# RNA polymerase sigma-54 factor: a nanobody design review

The target is RNA polymerase sigma-54 factor from Gammaproteobacteria, possibly a single domain of it.

Target sequence: MAAKDLRDCLLIQLSQFDKTTPWLEEARLIISDHLDLLANHDFRTLMRVTRLKEDVLKEAVNLIQSLDRARAVDPDWRT

Starting nanobody: QVQLQESGGGLVQAGGSLRLSCAASGSTRNILFTGWYRQAPGKEREFVAGILRSGGTLYADSVKGRFTISRDNDTVYLQMNSLKPEDTAVYYCAALARDSPNSYDYTQYWGQGTQVTVSS

Predicted complex (target, then binder):
């Protein structure tokens, strides 16, 4: 799966959370504009470019890391 | 398909505690997120607390420090301490889960709700 497809996969998942769930906007920002920084674990730069405080960034990253990644979602998935 | 069964609601005095349970059955492996939401009469539903598949937890500001969400196998618990009259509401368990191995479509499943009433 290409990097573009991964970004779309993560954004689709976020869109299906109930809208009152916290940190959705912050997670979308990171996925949309800064996914490379997250992939490289560059949290200092992430804080600077997103202007998110450390505690908020941790919450948003935790939400993102819980999602099905493109590589973790297998079309031949068996339950 | 996921089915959710809430329990643990009731009447309690202010300052008291309750523990809500949300037992999930069916295709529970595919649950990304389980949350508690509440709705008081005449108000919009609001998020209370949630637990991610990773184990990470989320809380509304109004309940931080008083409520604790946890998970044991397919049952999610909400421990509610230091209850206030403003916590009075119907509490709903909800789970976001993938329904099909061949799509990225997710469905939010809801329980029927359990009443929590906190008297002053």
């Amino acid at each position: 799966m290409a990097a573009k497809d991964l970004r779309d996969c993560l954004l689709i998942q976020l869109s299906q959370f109930d809208k009152t769930t916290p940190w959705l906007e912050e997670a979308r920002l990171i996925i949309s504009d800064h996914l490379d920084l997250l992939a490289n674990h560059d949290f200092r730069t992430l804080m600077r470019v997103t202007r998110l405080k450390e505690d908020v960034l941790k919450e948003a990253v935790n939400l993102i890391q819980s999602l099905d990644r493109a590589r973790a979602v297998d079309p031949d998935w068996r339950t | 398909q996921v089915q959710l069964q809430e329990s643990g609601g009731g009447l309690v005095q202010a300052g008291g505690s309750l523990r809500l349970s949300c037992a999930a059955s069916g295709s529970t492996r595919n649950i990304l997120f389980t949350g508690w939401y509440r709705q008081a009469p005449g108000k919009e539903r609001e998020f209370v607390a949630g637990i991610l598949r990773s184990g990470g937890t989320l809380y509304a500001d109004s309940v931080k420090g008083r409520f604790t969400i946890s998970r044991d196998n397919d049952t999610v618990y909400l421990q509610m301490n230091s209850l206030k009259p403003e916590d009075t509401a119907v509490y709903y368990c909800a789970a976001l889960a993938r329904d099909s191995p061949n799509s990225y479509d997710y469905t939010q499943y809801w329980g029927q709700g359990t009443q929590v009433t906190v008297s002053s």

Structures and binding effects alike come from a structure prediction model's view of the interface; nothing here was measured.

## Trial 1: L52E, S54P and P101L

Two of these mutations are in CDR2 and one is in CDR3. In the parent, the binder's L52 sits against the target's N62, L63 and S66. S54 only grazes N62 and S66, and P101 has no lasting contact with the target.

Predicted engagement of the target by the L52E/S54P/P101L variant wanes dramatically, so the parent stays as it was. The model no longer places the binder reliably, which leaves no new contacts to read. A likely factor is E52, which puts a negative charge where a greasy side chain had met L63, but the three mutations are not separated.

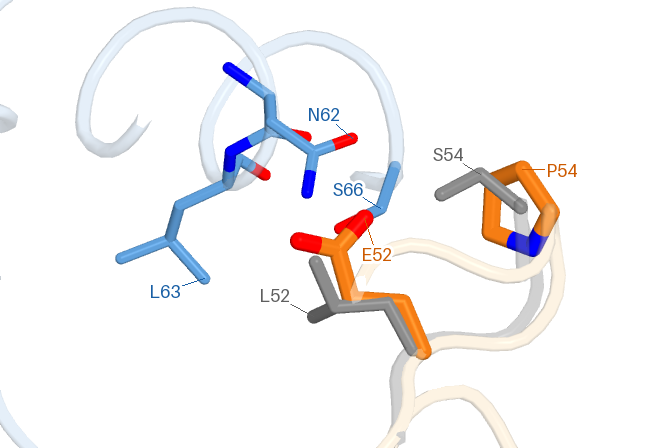
Close-up of L52E and S54P laid onto the earlier design's pose, with the old side chains gray, the new ones orange and target residues N62, L63 and S66 blue. These views use one predicted model apiece and draw its polar contacts as dashes; the text goes by what most predictions agree on, which may be fewer bonds.

## Trial 2: S100T and D105T

Both mutations are in CDR3. The binder's S100 has no steady partner on the target, and D105 lightly touches the target's Q16.

Relative to the parent, S100T with D105T makes the predicted interaction neither stronger nor weaker, and neither mutation is carried forward. T105 still brushes Q16, while T100 picks up a faint contact with the target's W77. Both positions seem to lie at the edge of the interface, where small polar swaps would be expected to matter little.

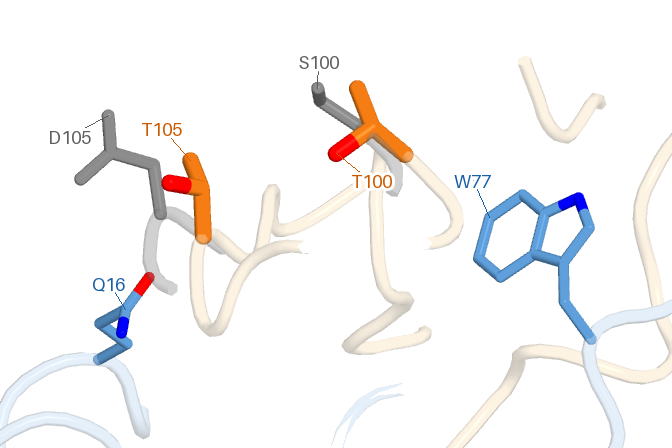
Close-up of S100T and D105T beside target residues Q16 and W77.

## Trial 3: L58K and Y104F

The binder's L58, at the end of CDR2, skims the target's T21, P22, W23 and E59. In CDR3, Y104 rests on the target's C9, and its backbone hydrogen-bonds to Q16.

Summary for L58K with Y104F: a severe predicted setback, and the parent is retained. The complex has no trustworthy pose, so the contacts cannot say which mutation is at fault. One possibility is that K58 brings a charge to a spot where leucine had lain near P22 and W23.

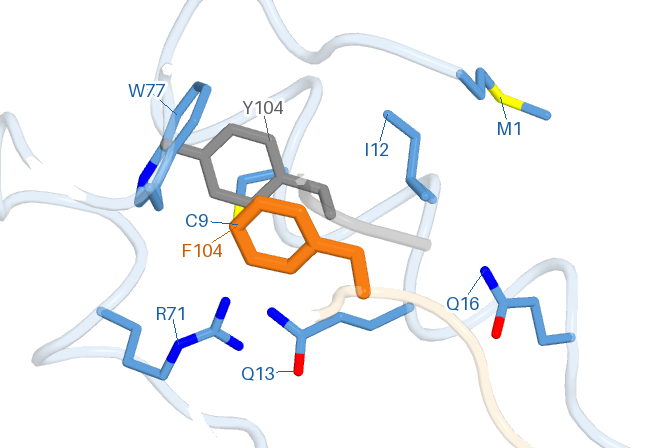
Close-up of Y104F with target residues M1, C9, I12, Q13, Q16, R71 and W77.

## Trial 4: L32I, Y104M and Q108L

The binder's L32, in CDR1, lies against the target's L67. Y104 still has its C9 contact and its backbone hydrogen bond to Q16. Q108, late in CDR3, lightly touches Q16 and D18.

What L32I, Y104M and Q108L do together, basically, is reduce predicted binding by a wide margin. The parent is unchanged, and the variant's pose is too uncertain to interpret. L32I is a mild change of shape, whereas the other two replace polar side chains with greasy ones. That loss of polarity may contribute, though the trial cannot prove it.

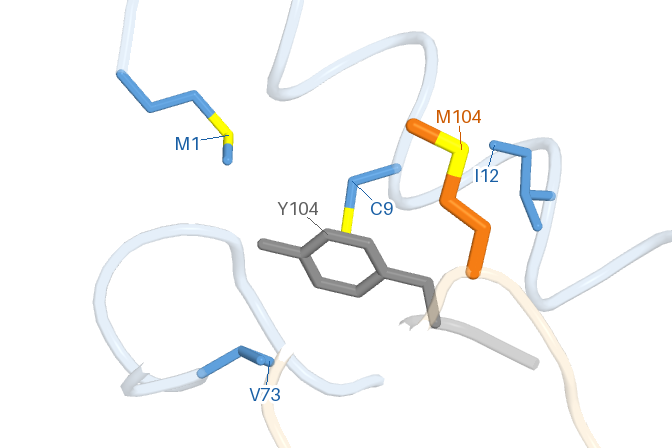
Close-up of Y104M laid onto the earlier design's pose, with target residues M1, C9, I12 and V73.

## Trial 5: L52V, L96P and Y106R

L52 is the CDR2 residue that packs against the target's N62, L63 and S66. The binder's L96, early in CDR3, covers Q16 and F17. Y106 packs against Q13 and Q16, hydrogen-bonds to D68, and makes a backbone hydrogen bond to Q16.

If the binder is given L52V, L96P and Y106R, it will likely bind the target worse, so none of them is kept. The model offers no firm pose. Proline's rigidity may disturb the CDR3 loop at 96, but the shorter V52 and the loss of the Y106 ring are equally open explanations.

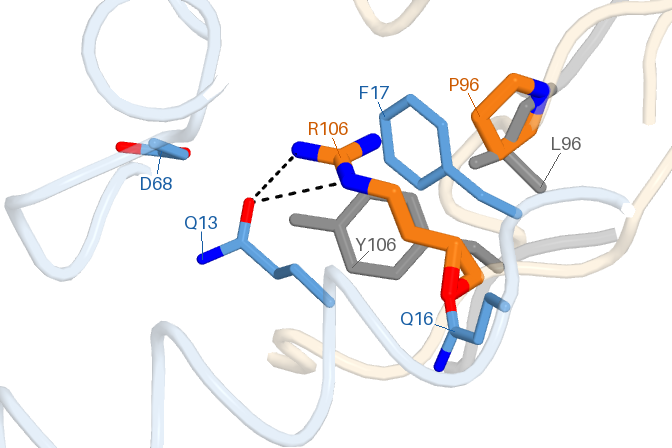
Close-up of L96P and Y106R with target residues Q13, Q16, F17 and D68.

## Trial 6: F33L, L52F and R53S

The binder's F33, in CDR1, packs against the target's F17 and T21. L52 covers N62, L63 and S66. Its neighbor R53 forms a salt bridge with D68 and a hydrogen bond to the backbone of S66.

Predicted engagement of the target by the F33L/L52F/R53S variant drops sharply, and the parent carries on. Its binding pose cannot be assigned with confidence. Serine has no charge to pair with D68, so R53S plausibly costs something, though its share is unknown.

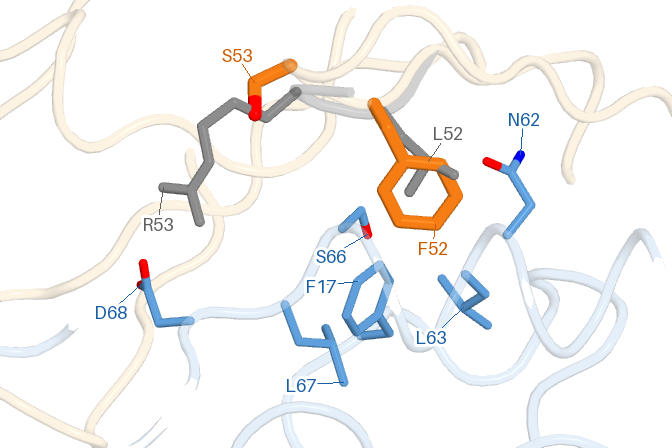
Close-up of L52F and R53S laid onto the earlier design's pose, with target residues F17, N62, L63, S66, L67 and D68.

## Trial 7: P101N and Y104R

Both mutations are in CDR3. P101 has no steady contact with the target, while Y104 packs on C9 and hydrogen-bonds to Q16 through its backbone.

Relative to the parent, P101N with Y104R makes the predicted interaction much stronger. Both mutations are carried forward. R104 keeps the C9 contact and reaches the target's R71, despite the like charge there. N101 lightly touches R71 too. Y106 now packs on D68 but loses its backbone hydrogen bond to Q16. These contacts do not readily explain so large a gain, and the two mutations are not separated.

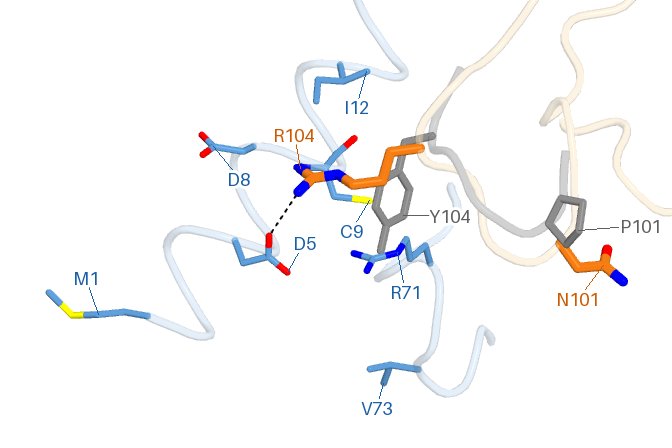
Close-up of P101N and Y104R with target residues M1, D5, D8, C9, I12, R71 and V73.

## Trial 8: L32I, L52Y and N102D

In the new parent, the binder's L32 lightly touches the target's Q13, S66 and D68. L52 still packs on N62, L63 and S66, and N102, in CDR3, grazes R71.

Summary for L32I, L52Y and N102D: a clear predicted improvement, and all three join the parent. Y52 holds the same three target residues, I32 adds a light touch on L67, and D102 has no steady contact. Elsewhere, R53 loses its hydrogen bond to the S66 backbone and L58 loses its packing on W23. Tyrosine may suit this patch because its ring can cover L63 while its polar end tolerates N62 and S66. No single mutation can claim the gain.

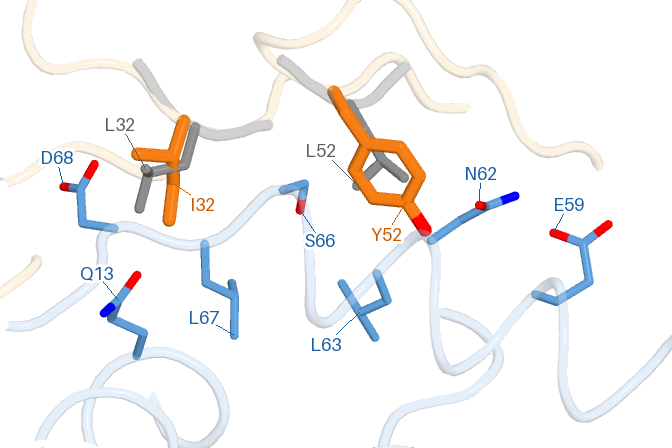
Close-up of L32I and L52Y with target residues Q13, E59, N62, L63, S66, L67 and D68.

## Trial 9: L96I and Q108N

Both positions are in CDR3. L96 packs on the target's Q16 and F17, and Q108 makes only light contact with Q16, F17 and D18.

What L96I and Q108N do, basically, is boost predicted binding, and both are carried forward. I96 keeps its predecessor's contacts. N108 gains a hydrogen bond to the backbone of Q16, while Y106 gives up its packing on Q16. The new hydrogen bond is a reasonable explanation, though L96I may also contribute.

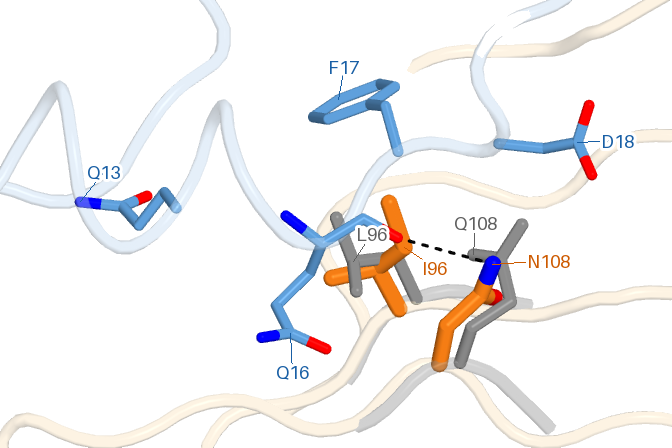
Close-up of L96I and Q108N with target residues Q13, Q16, F17 and D18.

## Trial 10: Y52W and Y106N

The binder's Y52 covers the target's N62, L63 and S66. Y106 packs on Q13 and D68 and also hydrogen-bonds to D68.

If the binder is given Y52W and Y106N, it will likely bind the target far worse; the parent stands. The new contacts cannot be read from an unreliable pose. Asparagine is polar but has no ring to replace tyrosine's broad surface, a plausible cost at 106. The effect of W52 remains unresolved.

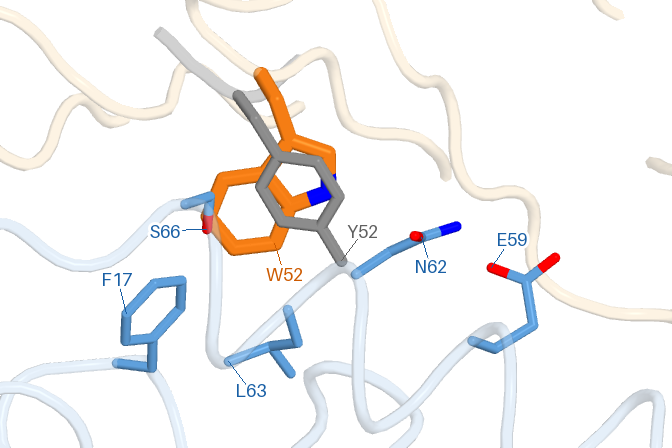
Close-up of Y52W with target residues F17, E59, N62, L63 and S66.

## Trial 11: L58I, R98K and Y106Q

The binder's L58 packs on the target's P22. R98, in CDR3, lightly touches D68, and Y106 has its packing on Q13 and D68 plus the hydrogen bond to D68.

Predicted engagement of the target by the L58I/R98K/Y106Q variant falls steeply, so the parent is kept. This time the pose is readable. I58 stays on P22, and K98 packs on D68 and forms a salt bridge with it. Q106 packs on and hydrogen-bonds to Q13, but leaves D68. S103 takes up packing and a hydrogen bond with D68, R104 packs on C9, and R53 loses its salt bridge to D68. The new polar contacts apparently do not make up for the losses, which include the Y106 ring.

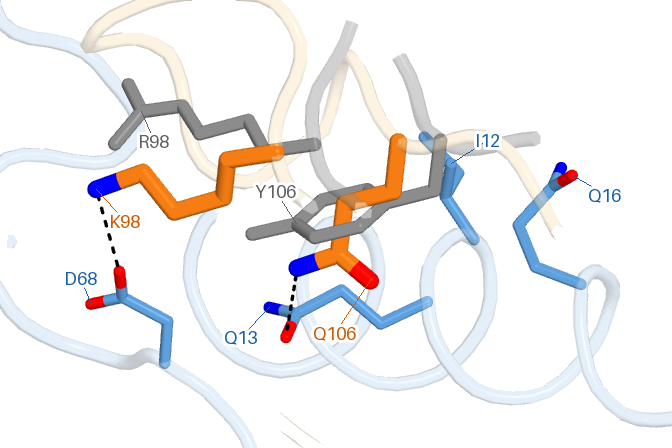
Close-up of R98K and Y106Q with target residues I12, Q13, Q16 and D68.

## Trial 12: F33T and R98N

F33, in CDR1, packs on the target's F17, while R98 grazes D68.

Relative to the parent, F33T with R98N makes the predicted interaction far weaker, and neither is adopted. No dependable pose emerges. Threonine is too small to replace the aromatic surface facing F17, a likely part of the loss, although R98N also removes a positive charge near D68.

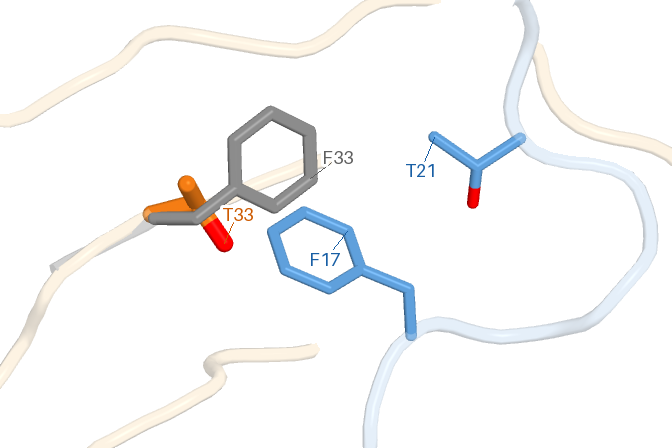
Close-up of F33T laid onto the earlier design's pose, with target residues F17 and T21.

## Trial 13: I32T, I96A and Y106S

The binder's I32 packs on the target's Q13, I96 on Q16 and F17, and Y106 on Q13 and D68, with its hydrogen bond to D68.

Summary for I32T, I96A and Y106S: a major predicted setback that leaves the parent in place. The model cannot settle on a pose. I96A and Y106S both shrink the side chain, and I32T makes it more polar, so lost packing is the natural inference; its distribution among the three is unknown.

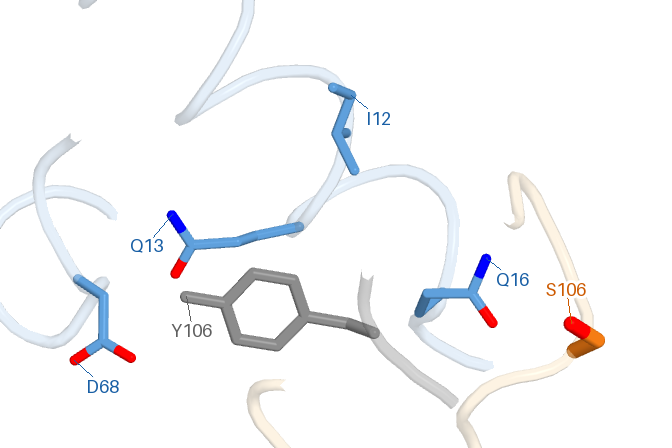
Close-up of Y106S laid onto the earlier design's pose, with target residues I12, Q13, Q16 and D68.

## Trial 14: I32T, Y106D and N108K

I32 again packs on the target's Q13, and Y106 on Q13 and D68, with a hydrogen bond to D68. N108 hydrogen-bonds to the backbone of Q16.

What I32T, Y106D and N108K do, basically, is reduce predicted binding severely. The parent remains, and the variant's contacts are too uncertain to describe. D106 would place a negative charge near the target's own negative D68, so repulsion may play a part alongside the other two changes.

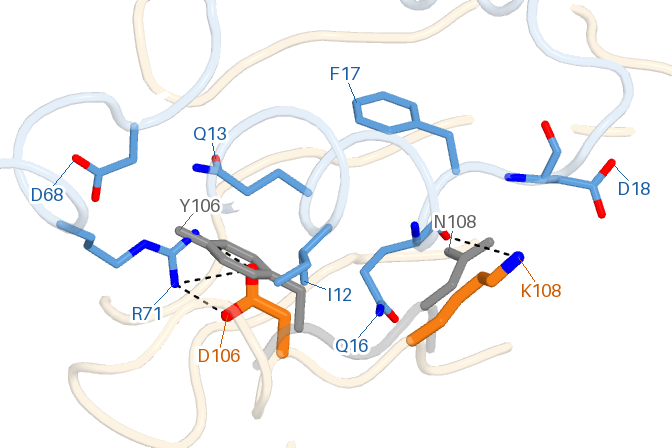
Close-up of Y106D and N108K with target residues I12, Q13, Q16, F17, D18, D68 and R71.

## Trial 15: Y52M and R98N

Y52 packs on the target's N62, L63 and S66, and R98 lightly touches D68.

If the binder is given Y52M and R98N, it will likely bind the target worse, and the parent is retained. M52 keeps all three packing partners, while N98 now brushes R71 instead of D68. Elsewhere, R53 loses its salt bridge with D68 and L58 its packing on P22. Losing that charge pairing is a plausible reason for the decline.

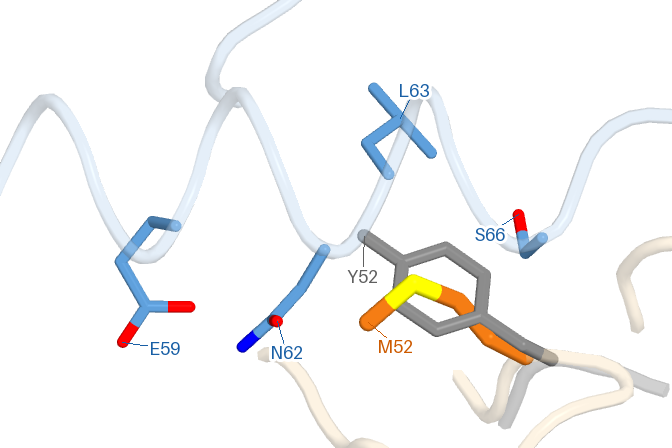
Close-up of Y52M with target residues E59, N62, L63 and S66.

## Trial 16: F33S and Y106F

F33 packs on the target's F17. Y106 packs on Q13 and D68 and hydrogen-bonds to D68.

Predicted engagement of the target by the F33S/Y106F variant weakens greatly, and the parent is unchanged. The pose is again unresolved. S33 gives up the aromatic surface facing F17, and F106 keeps a ring but lacks tyrosine's polar group. Either loss could matter.

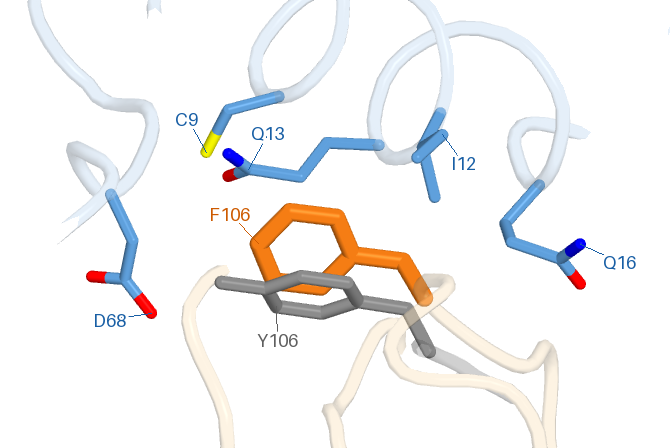
Close-up of Y106F laid onto the earlier design's pose, with target residues C9, I12, Q13, Q16 and D68.

## The design that stands

The best design is the parent set in trial 9, which carries L32I, L52Y, L96I, P101N, N102D, Y104R and Q108N. Its predicted binding is far better than the starting nanobody's.

Final nanobody: QVQLQESGGGLVQAGGSLRLSCAASGSTRNIIFTGWYRQAPGKEREFVAGIYRSGGTLYADSVKGRFTISRDNDTVYLQMNSLKPEDTAVYYCAAIARDSNDSRDYTNYWGQGTQVTVSS

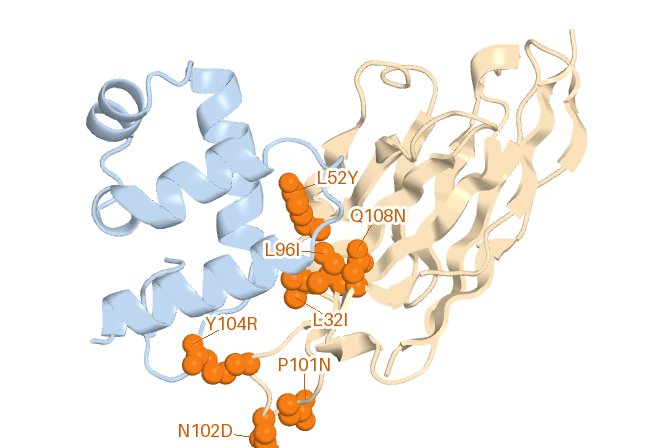
The whole final complex, with the target pale blue, the binder pale orange and the side chains that differ from the start shown as orange spheres.

## What this target wants from a binder

The predictions favor a mixed surface: greasy and aromatic side chains at the center, with a few well-placed polar and charged partners.

At 106, they favor tyrosine, which packs on Q13 and D68 and hydrogen-bonds to D68. Arginine, asparagine, glutamine, serine, aspartate and phenylalanine all appear in weaker variants, though always with other mutations. At 33, phenylalanine facing F17 is the safe choice; leucine, threonine and serine each sit in much weaker combinations.

Position 52 needs a side chain that covers N62, L63 and S66. Tyrosine has the best support, and glutamate looks like a poor fit. Methionine can keep the same contacts, yet its variant still loses ground. At 96, leucine or isoleucine can cover Q16 and F17, while proline and alanine are doubtful. Isoleucine at 32 is compatible with the best design, whereas threonine appears only in failing combinations.

For charge, R53 opposite D68 is worth protecting, as is R45, which forms a salt bridge with D18. R45 was never varied, nor were Y37, which packs on D18 and hydrogen-bonds to T21, and F47, which covers T20, T21 and P22. Keeping all three is prudent rather than proven. Arginine at 104 accompanies the largest predicted gain, for reasons the contacts leave open. Asparagine at 108 offers a hydrogen bond to the Q16 backbone, while leucine and lysine there come only in weaker variants.

Above all, the predictions advise against trimming the packing residues, placing negative charge near D68, or counting new polar contacts as a substitute for the Y106 ring. Because every trial combined mutations, testing them singly is the clearest way to firm up these lessons.